# Mutations in a minibinder against a DUF4265 domain-containing protein

The target is a DUF4265 domain-containing protein from Chitinophagaceae.

Target sequence: MDNNSNYKVHFVYSSLEGATETESMWAEKIGDYYKILNVAFFAPNIAYGDIVKVEDDGGVLYFDELIEESGHSTIQMIIFDKDHQSMIENEILGFGCDWEGSHRKNYISIDVPSEVSYVRFKEYLMEGQMENRWNFKEACLSQIHRS

Starting binder sequence: NKLLEKLIEILKKIIKIIKILKKIIRKLQKKMEKKVEPIFEKFGGDAHISNPEAKKEYDEVTDYYQEPIFFLDIKLILLQWKGSELQKEIKKLQ

The two are predicted to dock like this:
């Protein structure tokens, strides 16, 4: 079976300054659609494993439409507690989530799989926020996690 | 529509601060890059991973610059999130 995981899908968004920006995400081709294979730092309302339709513009694939949500969610986190960042990252893994780093060391994106209880994970997120260890943003909540 | 005008004014201030923060962060990054470059020329790129002398010189430079960048990145991200939510609120009122 052919492995079609070498595609990049470009998500276009507007920055607050009014600039048009893009974020590229790895994807696997699934028939006429594309399955997203990493976690967004800027693009809104997209999660790992989502099936998307693209527009091909001169060989460059641009996000067009969400076809099927994966059930995964995306949480973005800015970490204040610099001395415990590795511990925080390991705690996230312990919930069954995964994370990706950005060029800003203390800014990470978290993949929350559909089988992870978001009620329990959100309690963890809220506790750390109340303790001033981080702030977080619910960048994309799947239907399963929106309870 | 006084509420809408106030929110737009606050958003403009947030955007101004974001631009200033990005400029300061970039300036610190450029200064760090300039100070690190001679270390790479002296020892070779990535020598700071395995060579203790290179690591010492590299860490002295990067620790000095990355600490203020760390705190500025927090401010930047939080303002970007606040501004994004405010922009959504403004669109709802328009």
């Amino acid at each position: 079976m052919d492995n079609n995981s070498n595609y990049k899908v470009h998500f276009v968004y507007s920055s607050l300054e009014g600039a048009t920006e893009t974020e590229s995400m790895w994807a696997e081709k699934i028939g006429d659609y594309y399955k997203i294979l990493n976690v967004a730092f800027f693009a809104p309302n997209i999660a790992y494993g989502d099936i998307v339709k693209v527009e091909d513009d001169g060989g460059v694939l641009y996000f067009d439409e969400l076809i099927e949500e994966s059930g995964h969610s995306t949480i973005q986190m800015i970490i204040f507690d610099k001395d415990h960042q590795s511990m925080i990252e390991n705690e996230i893994l312990g919930f069954g989530c995964d994370w990706e780093g950005s060029h800003r060391k203390n800014y990470i994106s978290i993949d929350v799989p559909s089988e992870v209880s978001y009620v329990r994970f959100k309690e963890y997120l809220m506790e750390g926020q109340m303790e001033n260890r981080w702030n977080f943003k619910e960048a994309c909540l799947s239907q399963i996690h929106r309870s | 529509n006084k509420l809408l005008e106030k929110l737009i004014e606050i958003l403009k201030k947030i955007i101004k601060i974001i631009k200033i923060l990005k400029k300061i962060i970039r300036k610190l990054q450029k200064k760090m890059e300039k100070k690190v470059e001679p270390i790479f020329e002296k020892f070779g790129g990535d020598a700071h991973i395995s060579n203790p002398e290179a690591k010492k010189e590299y860490d002295e430079v990067t620790d000095y610059y990355q600490e203020p960048i760390f705190f500025l990145d927090i401010k930047l991200i939080l303002l970007q999130w606040k501004g994004s939510e405010l922009q959504k609120e403004i669109k709802k009122l328009q």

All structures and binding effects here are predicted from computer models, and none is measured.

## Trial 1: p.Leu76Tyr

The p.Leu76Tyr variant is predicted to bind about as well as the incumbent, which at this point is the starting design. Leu76, in the binder's second helix, only grazes target Arg104, whereas tyrosine hydrogen-bonds to target Glu17. The binder's first helix gains contacts with target Leu16 and Glu21, but binder Glu67 loses its salt bridge to target Lys82, and binder Phe70 leaves target Phe80 and Lys82. Gains and losses appear to cancel, and the incumbent stays.

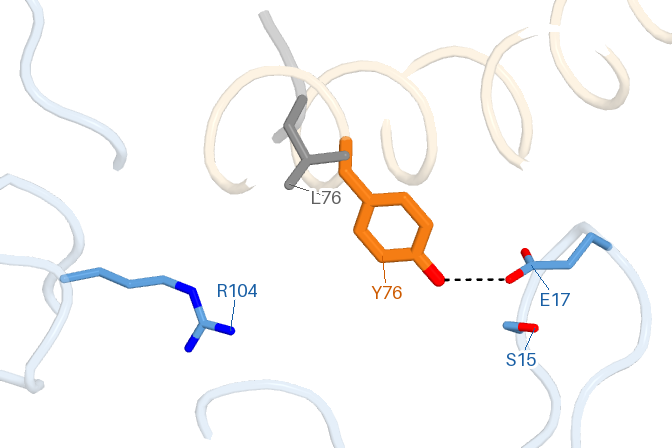
The p.Leu76Tyr site, with the old side chain in gray, the new one in orange, and target Ser15, Glu17 and Arg104 in blue. Each close-up shows one of several predicted models, with close polar atoms joined by dashes; the description keeps to bonds found in a majority of the models.

## Trial 2: p.Glu67Phe

In the models, p.Glu67Phe leaves the binder holding the target far less tightly. Glu67, in the second helix, forms a salt bridge with Lys82 on a target loop. Phenylalanine cannot pair with that charge, which may explain why the variant finds no reliable binding position. Glu67 is kept.

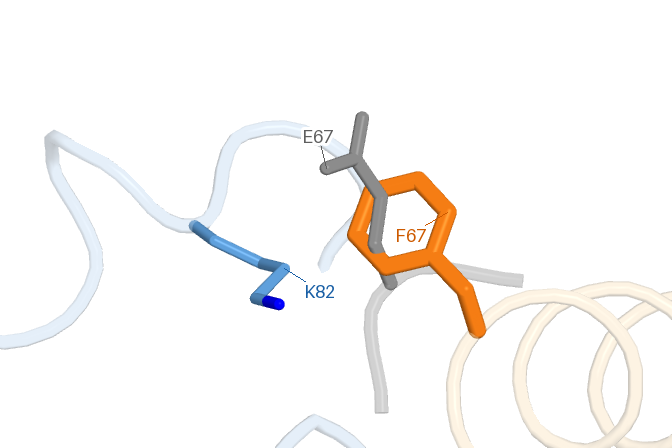
The p.Glu67Phe site with target Lys82.

## Trial 3: p.Gly83Lys

The predicted effect of p.Gly83Lys is a large loss of binding. Gly83, also in the second helix, lies just within reach of target Leu16. With lysine there, the binder cannot be placed with confidence, perhaps because a long side chain needs room that glycine does not.

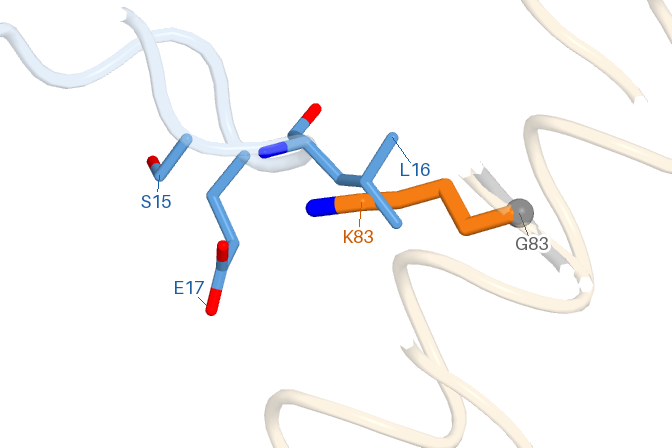
The p.Gly83Lys variant laid onto the incumbent's pose, with target Ser15, Leu16 and Glu17.

## Trial 4: p.Ile74Val

Against the target, p.Ile74Val makes for a worse predicted binder. Ile74, in the second helix, rests against target Ile78 and Phe80. Valine reaches the same residues but is one carbon smaller, so it probably fills this hydrophobic patch less completely. Ile74 stays.

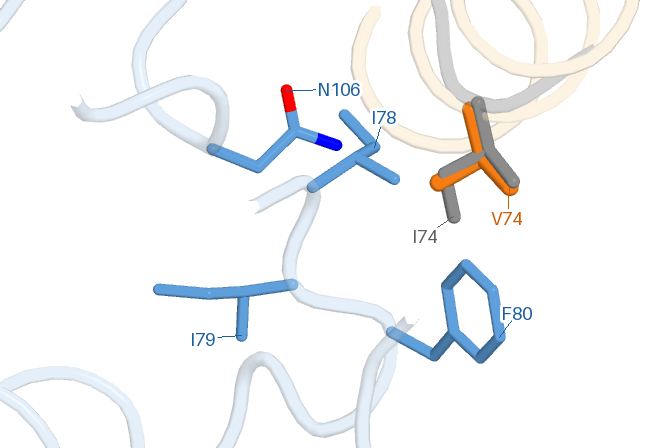
The p.Ile74Val site with target Ile78, Ile79, Phe80 and Asn106.

## Trial 5: p.Gly83Leu

The p.Gly83Leu variant performs far worse than the incumbent in the predictions. Leucine could in principle turn glycine's faint touch on target Leu16 into a hydrophobic contact, yet no dependable complex emerges. The trouble with lysine is therefore unlikely to be its charge alone.

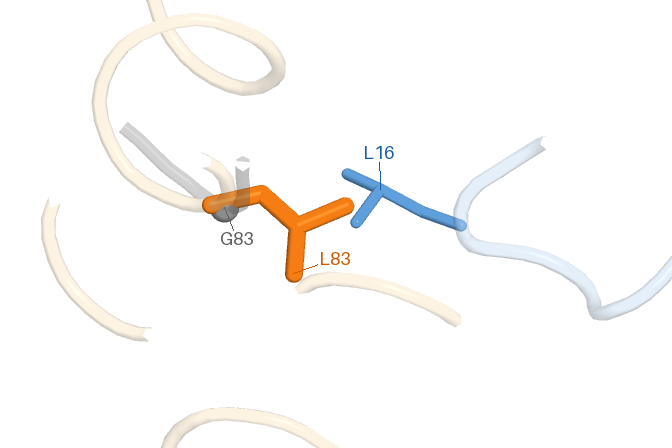
The p.Gly83Leu variant laid onto the incumbent's pose, with target Leu16.

## Trial 6: p.Gly83Glu

The p.Gly83Glu variant is predicted to be a much weaker binder than the incumbent. Its position on the target is again uncertain. Positive, nonpolar and negative side chains have now fared alike beside target Leu16, which points to bulk as the shared problem.

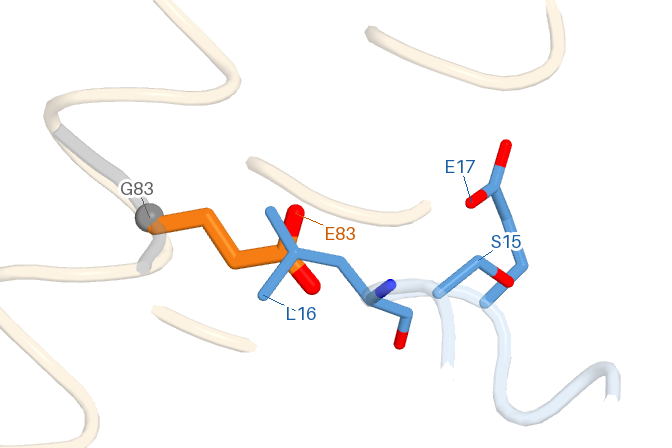
The p.Gly83Glu variant laid onto the incumbent's pose, with target Ser15, Leu16 and Glu17.

## Trial 7: p.Gly83Val

By prediction, p.Gly83Val leaves the binder gripping the target far less tightly. Valine is shorter than the earlier replacements, but it branches close to the backbone and likewise yields no trustworthy complex. Space near target Leu16 seems scarce, and Gly83 remains.

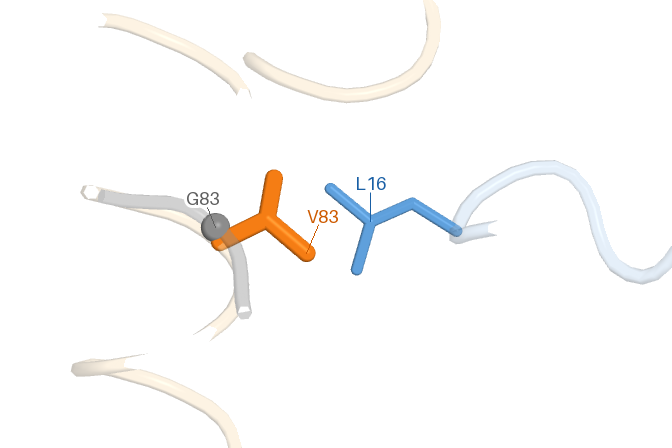
The p.Gly83Val variant laid onto the incumbent's pose, with target Leu16.

## Trial 8: p.Trp81Glu

In short, the prediction for p.Trp81Glu is much worse. Trp81, in the second helix, spreads across the target's strands, touching Gln76, Met77, Ile78, Asn135, Phe136 and Lys137. Glutamate offers a charge in place of that broad ring surface. Even with Lys137 as a possible partner, the variant has no well-defined binding position and is set aside.

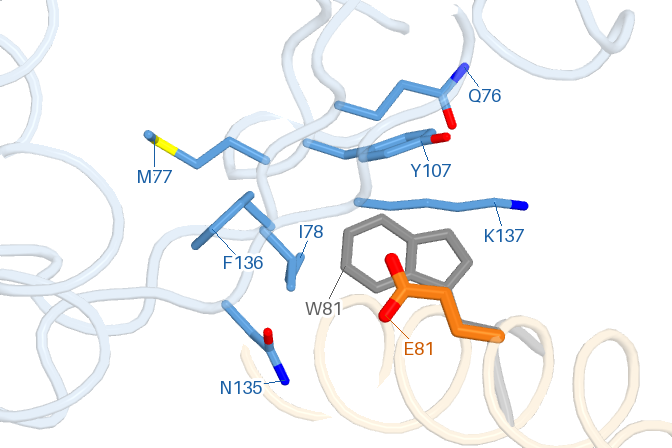
The p.Trp81Glu variant laid onto the incumbent's pose, with target Gln76, Met77, Ile78, Tyr107 and Asn135 through Lys137.

## Trial 9: p.Asp73Gly

Against the target, p.Asp73Gly is expected to make a far poorer binder. Asp73, in the second helix, lies against target Arg104 and forms a salt bridge with it. Glycine removes both interactions and may also loosen the helix. Either effect could explain why the complex is no longer modelled reliably, and Asp73 is retained.

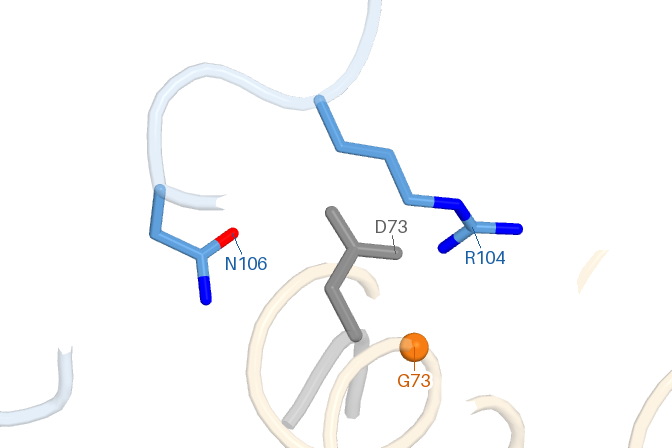
The p.Asp73Gly site with target Arg104 and Asn106.

## Trial 10: p.Phe70Trp

The p.Phe70Trp variant outperforms the incumbent in predicted binding. Phe70, in the second helix, contacts target Phe80, Lys82 and Asn106, with a backbone hydrogen bond to Asn106. Tryptophan keeps that bond and the contacts with Lys82 and Asn106, gives up Phe80, and reaches target Gln85 and Lys105. Its larger ring, with a polar NH, plausibly suits a site lined by long polar side chains. This variant becomes the incumbent.

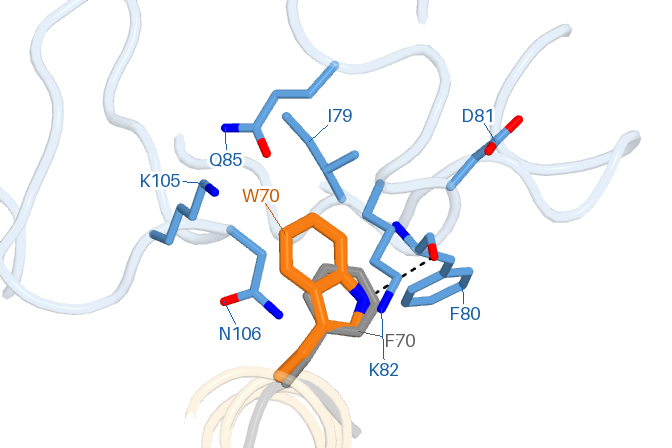
The p.Phe70Trp site with target Ile79 through Lys82, Gln85, Lys105 and Asn106.

## Trial 11: p.Trp81Phe

The p.Trp81Phe variant is a weaker predicted binder than the new incumbent. Phenylalanine preserves most of tryptophan's contacts, which now include target Tyr107, but loses target Met77. Binder Leu78 also parts from target Ile78, while binder Ser84 gains a hydrogen bond to target Lys137. The smaller ring seems to cover the strands less fully, so Trp81 stays.

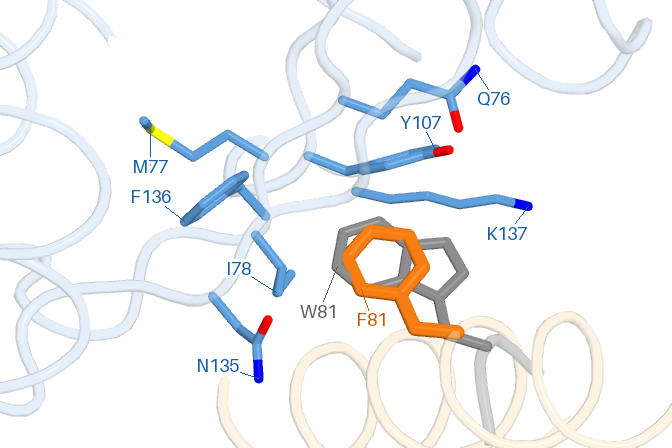
The p.Trp81Phe site with target Gln76, Met77, Ile78, Tyr107 and Asn135 through Lys137.

## Trial 12: p.Trp81Leu

As modelled, p.Trp81Leu leaves the binder far less tightly bound. Tryptophan's broad footing on the target's strands gives way to an uncertain placement. Since leucine fares worse than phenylalanine, hydrophobicity alone seems insufficient, and a flat aromatic face probably matters.

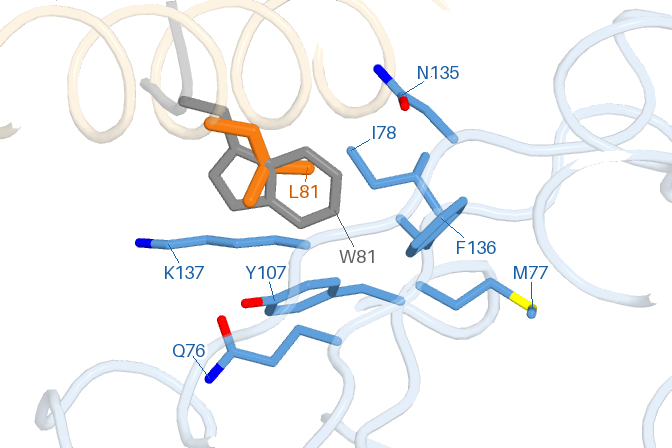
The p.Trp81Leu site with target Gln76, Met77, Ile78, Tyr107 and Asn135 through Lys137.

## Trial 13: p.Trp81Lys

For p.Trp81Lys, the computed verdict is far worse. No credible complex is found. Lysine is long but narrow, and it would bring a positive charge close to target Lys137. With both charges rejected here, the missing ring is the likelier common cause, and Trp81 is kept.

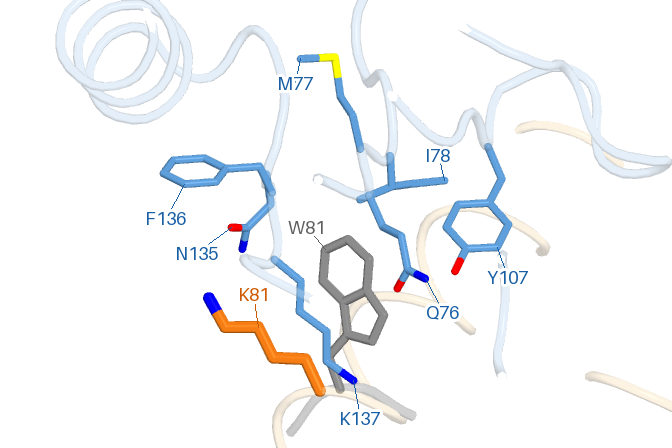
The p.Trp81Lys variant laid onto the incumbent's pose, with target Gln76, Met77, Ile78, Tyr107 and Asn135 through Lys137.

## Trial 14: p.Gln80Lys

Against the target, p.Gln80Lys gives a worse predicted binder. Gln80, in the second helix, only brushes target Leu16, whereas lysine forms salt bridges with target Glu17 and Glu21. Further contacts appear with target Leu16, Glu21 and Arg104. However, binder Glu67 and Trp70 both lose target Lys82, and Trp70 loses its backbone hydrogen bond to target Asn106. The new charge pairs may draw the binder toward the acidic residues at the expense of more valuable contacts. The mutation is dropped.

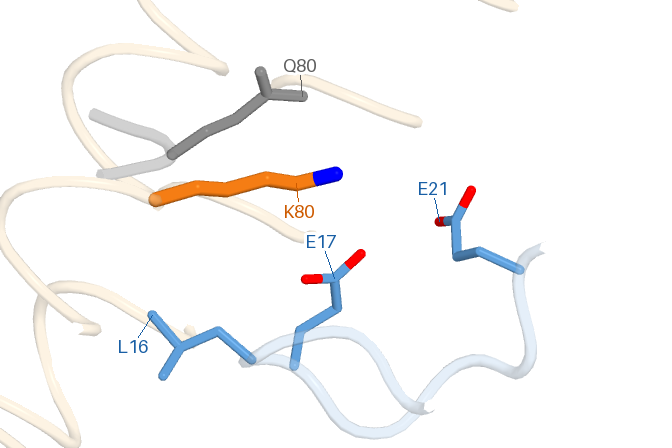
The p.Gln80Lys site with target Leu16, Glu17 and Glu21.

## Trial 15: p.Ile15Ser

The p.Ile15Ser variant falls below the incumbent in predicted binding. Ile15, in the first helix, nestles against target Leu16 and Glu17, while serine instead hydrogen-bonds to the backbone of Leu16. Binder Ile18 gains contact with Leu16 and binder Gln87 loses it. The hydrogen bond apparently does not repay the lost nonpolar surface, and Ile15 remains.

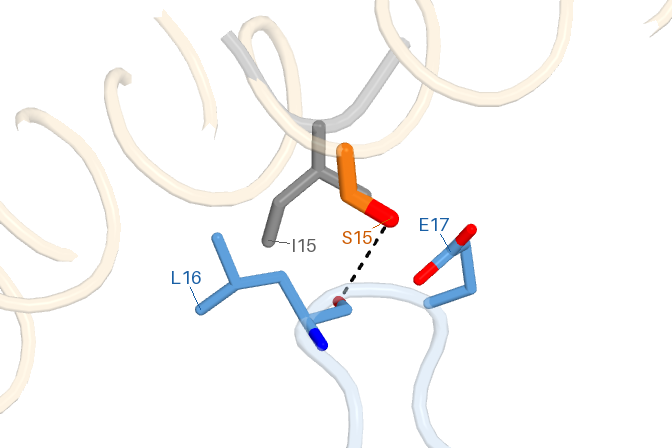
The p.Ile15Ser site with target Leu16 and Glu17.

## Trial 16: p.Gln29Glu

The p.Gln29Glu variant is predicted to be a stronger binder than the incumbent. Gln29, in the first helix, has no consistent contact with the target. Glutamate just reaches target His103, and binder Trp70 loses its contact with target Lys105. These small changes do not explain the gain, although a negative charge may suit a target loop that carries Arg104 and Lys105. The variant becomes the incumbent, with Glu29 and Trp70 both carried forward.

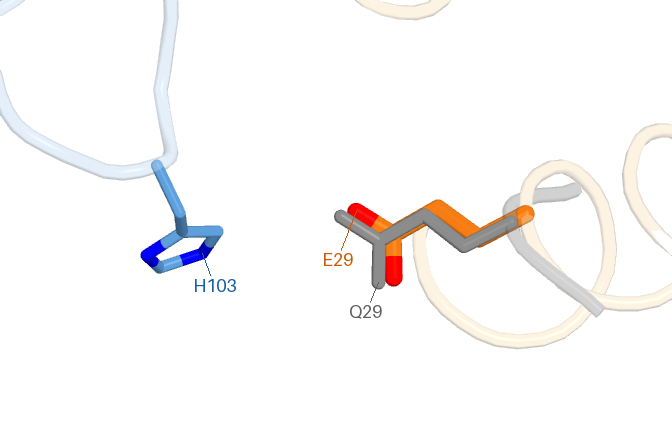
The p.Gln29Glu site with target His103.

## Trial 17: p.Ile74Leu

In the models, p.Ile74Leu leaves the binder much less tightly attached. Leucine keeps target Ile78 but loses Phe80. The first helix gains contacts with target Leu16 and Glu17, but the binder loses Glu67's salt bridge to target Lys82, Trp70's backbone bond to target Asn106, and Gln87's contact with Leu16. Leucine matches isoleucine in size but branches differently. Together with the milder loss for valine, this suggests that the patch needs both isoleucine's shape and its volume. Ile74 stays.

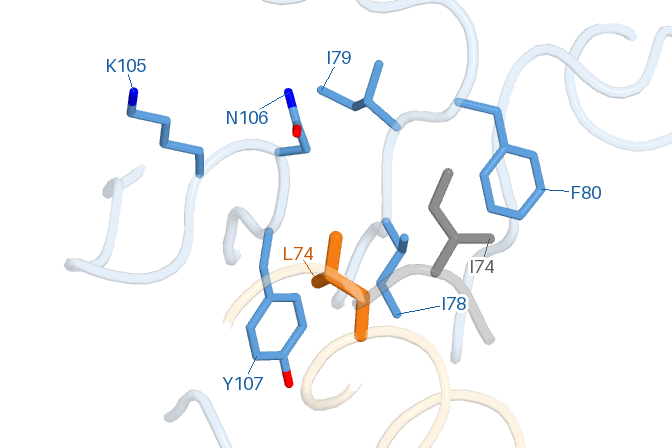
The p.Ile74Leu site with target Ile78, Ile79, Phe80 and Lys105 through Tyr107.

## Trial 18: p.Gly83Ala

In a word, the prediction for p.Gly83Ala is worse. Alanine makes fuller contact with target Leu16 than glycine does, and binder Gln80 also settles against that residue. Added contact is thus no guarantee of improvement. The loss is milder than with the larger replacements, consistent with a gap in which even a methyl group carries a cost. Gly83 is kept.

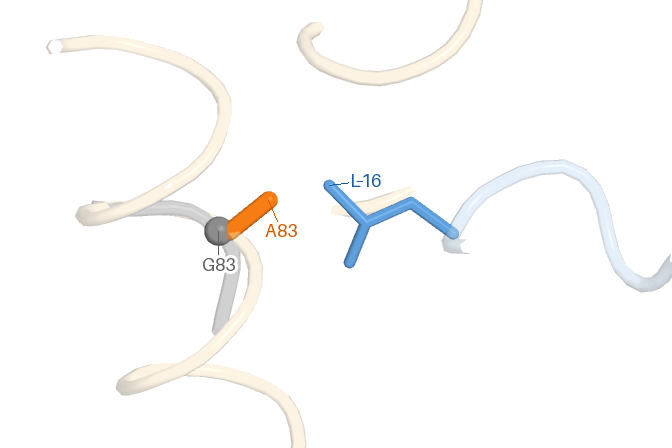
The p.Gly83Ala site with target Leu16.

## The final design

The best design is p.Gln29Glu/p.Phe70Trp. It is predicted to bind better than the starting design, and its interface is modelled with confidence.

Final binder sequence: NKLLEKLIEILKKIIKIIKILKKIIRKLEKKMEKKVEPIFEKFGGDAHISNPEAKKEYDEVTDYYQEPIWFLDIKLILLQWKGSELQKEIKKLQ

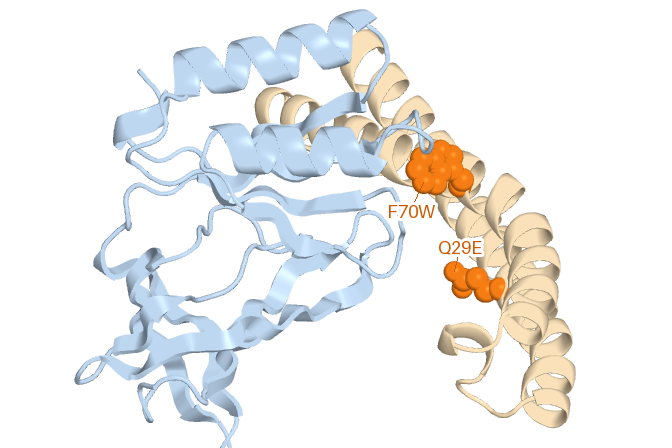
The whole final complex, with the target in pale blue, the binder in pale orange, and the side chains from p.Gln29Glu/p.Phe70Trp as orange spheres.

## What the target wants from a binder

The predictions favor a binder whose second helix carries most of the interface. Position 81 needs a broad aromatic ring across the target's strands, with tryptophan the best of those tried. Position 74 prefers isoleucine against target Ile78 and Phe80, a patch also covered by binder Ile77 and Leu78, which were not varied. Position 70 does better with tryptophan than phenylalanine, and in the final model it meets target Ile79, Lys82, Gln85 and Asn106.

Around this core, the predictions favor acidic binder residues facing the target's basic loops: Glu67 with Lys82, Asp73 with Arg104 and, for less certain reasons, Glu29 near His103. Beside target Leu16, they favor nonpolar isoleucine at binder position 15 and glycine at position 83.

The changes to avoid are adding a side chain at 83, shrinking the ring at 81, reshaping Ile74, and removing the acids at 67 or 73. New polar bonds to the target's Leu16 and Glu17 loop bring no predicted gain from positions 15, 76 or 80, and each comes with contacts lost elsewhere.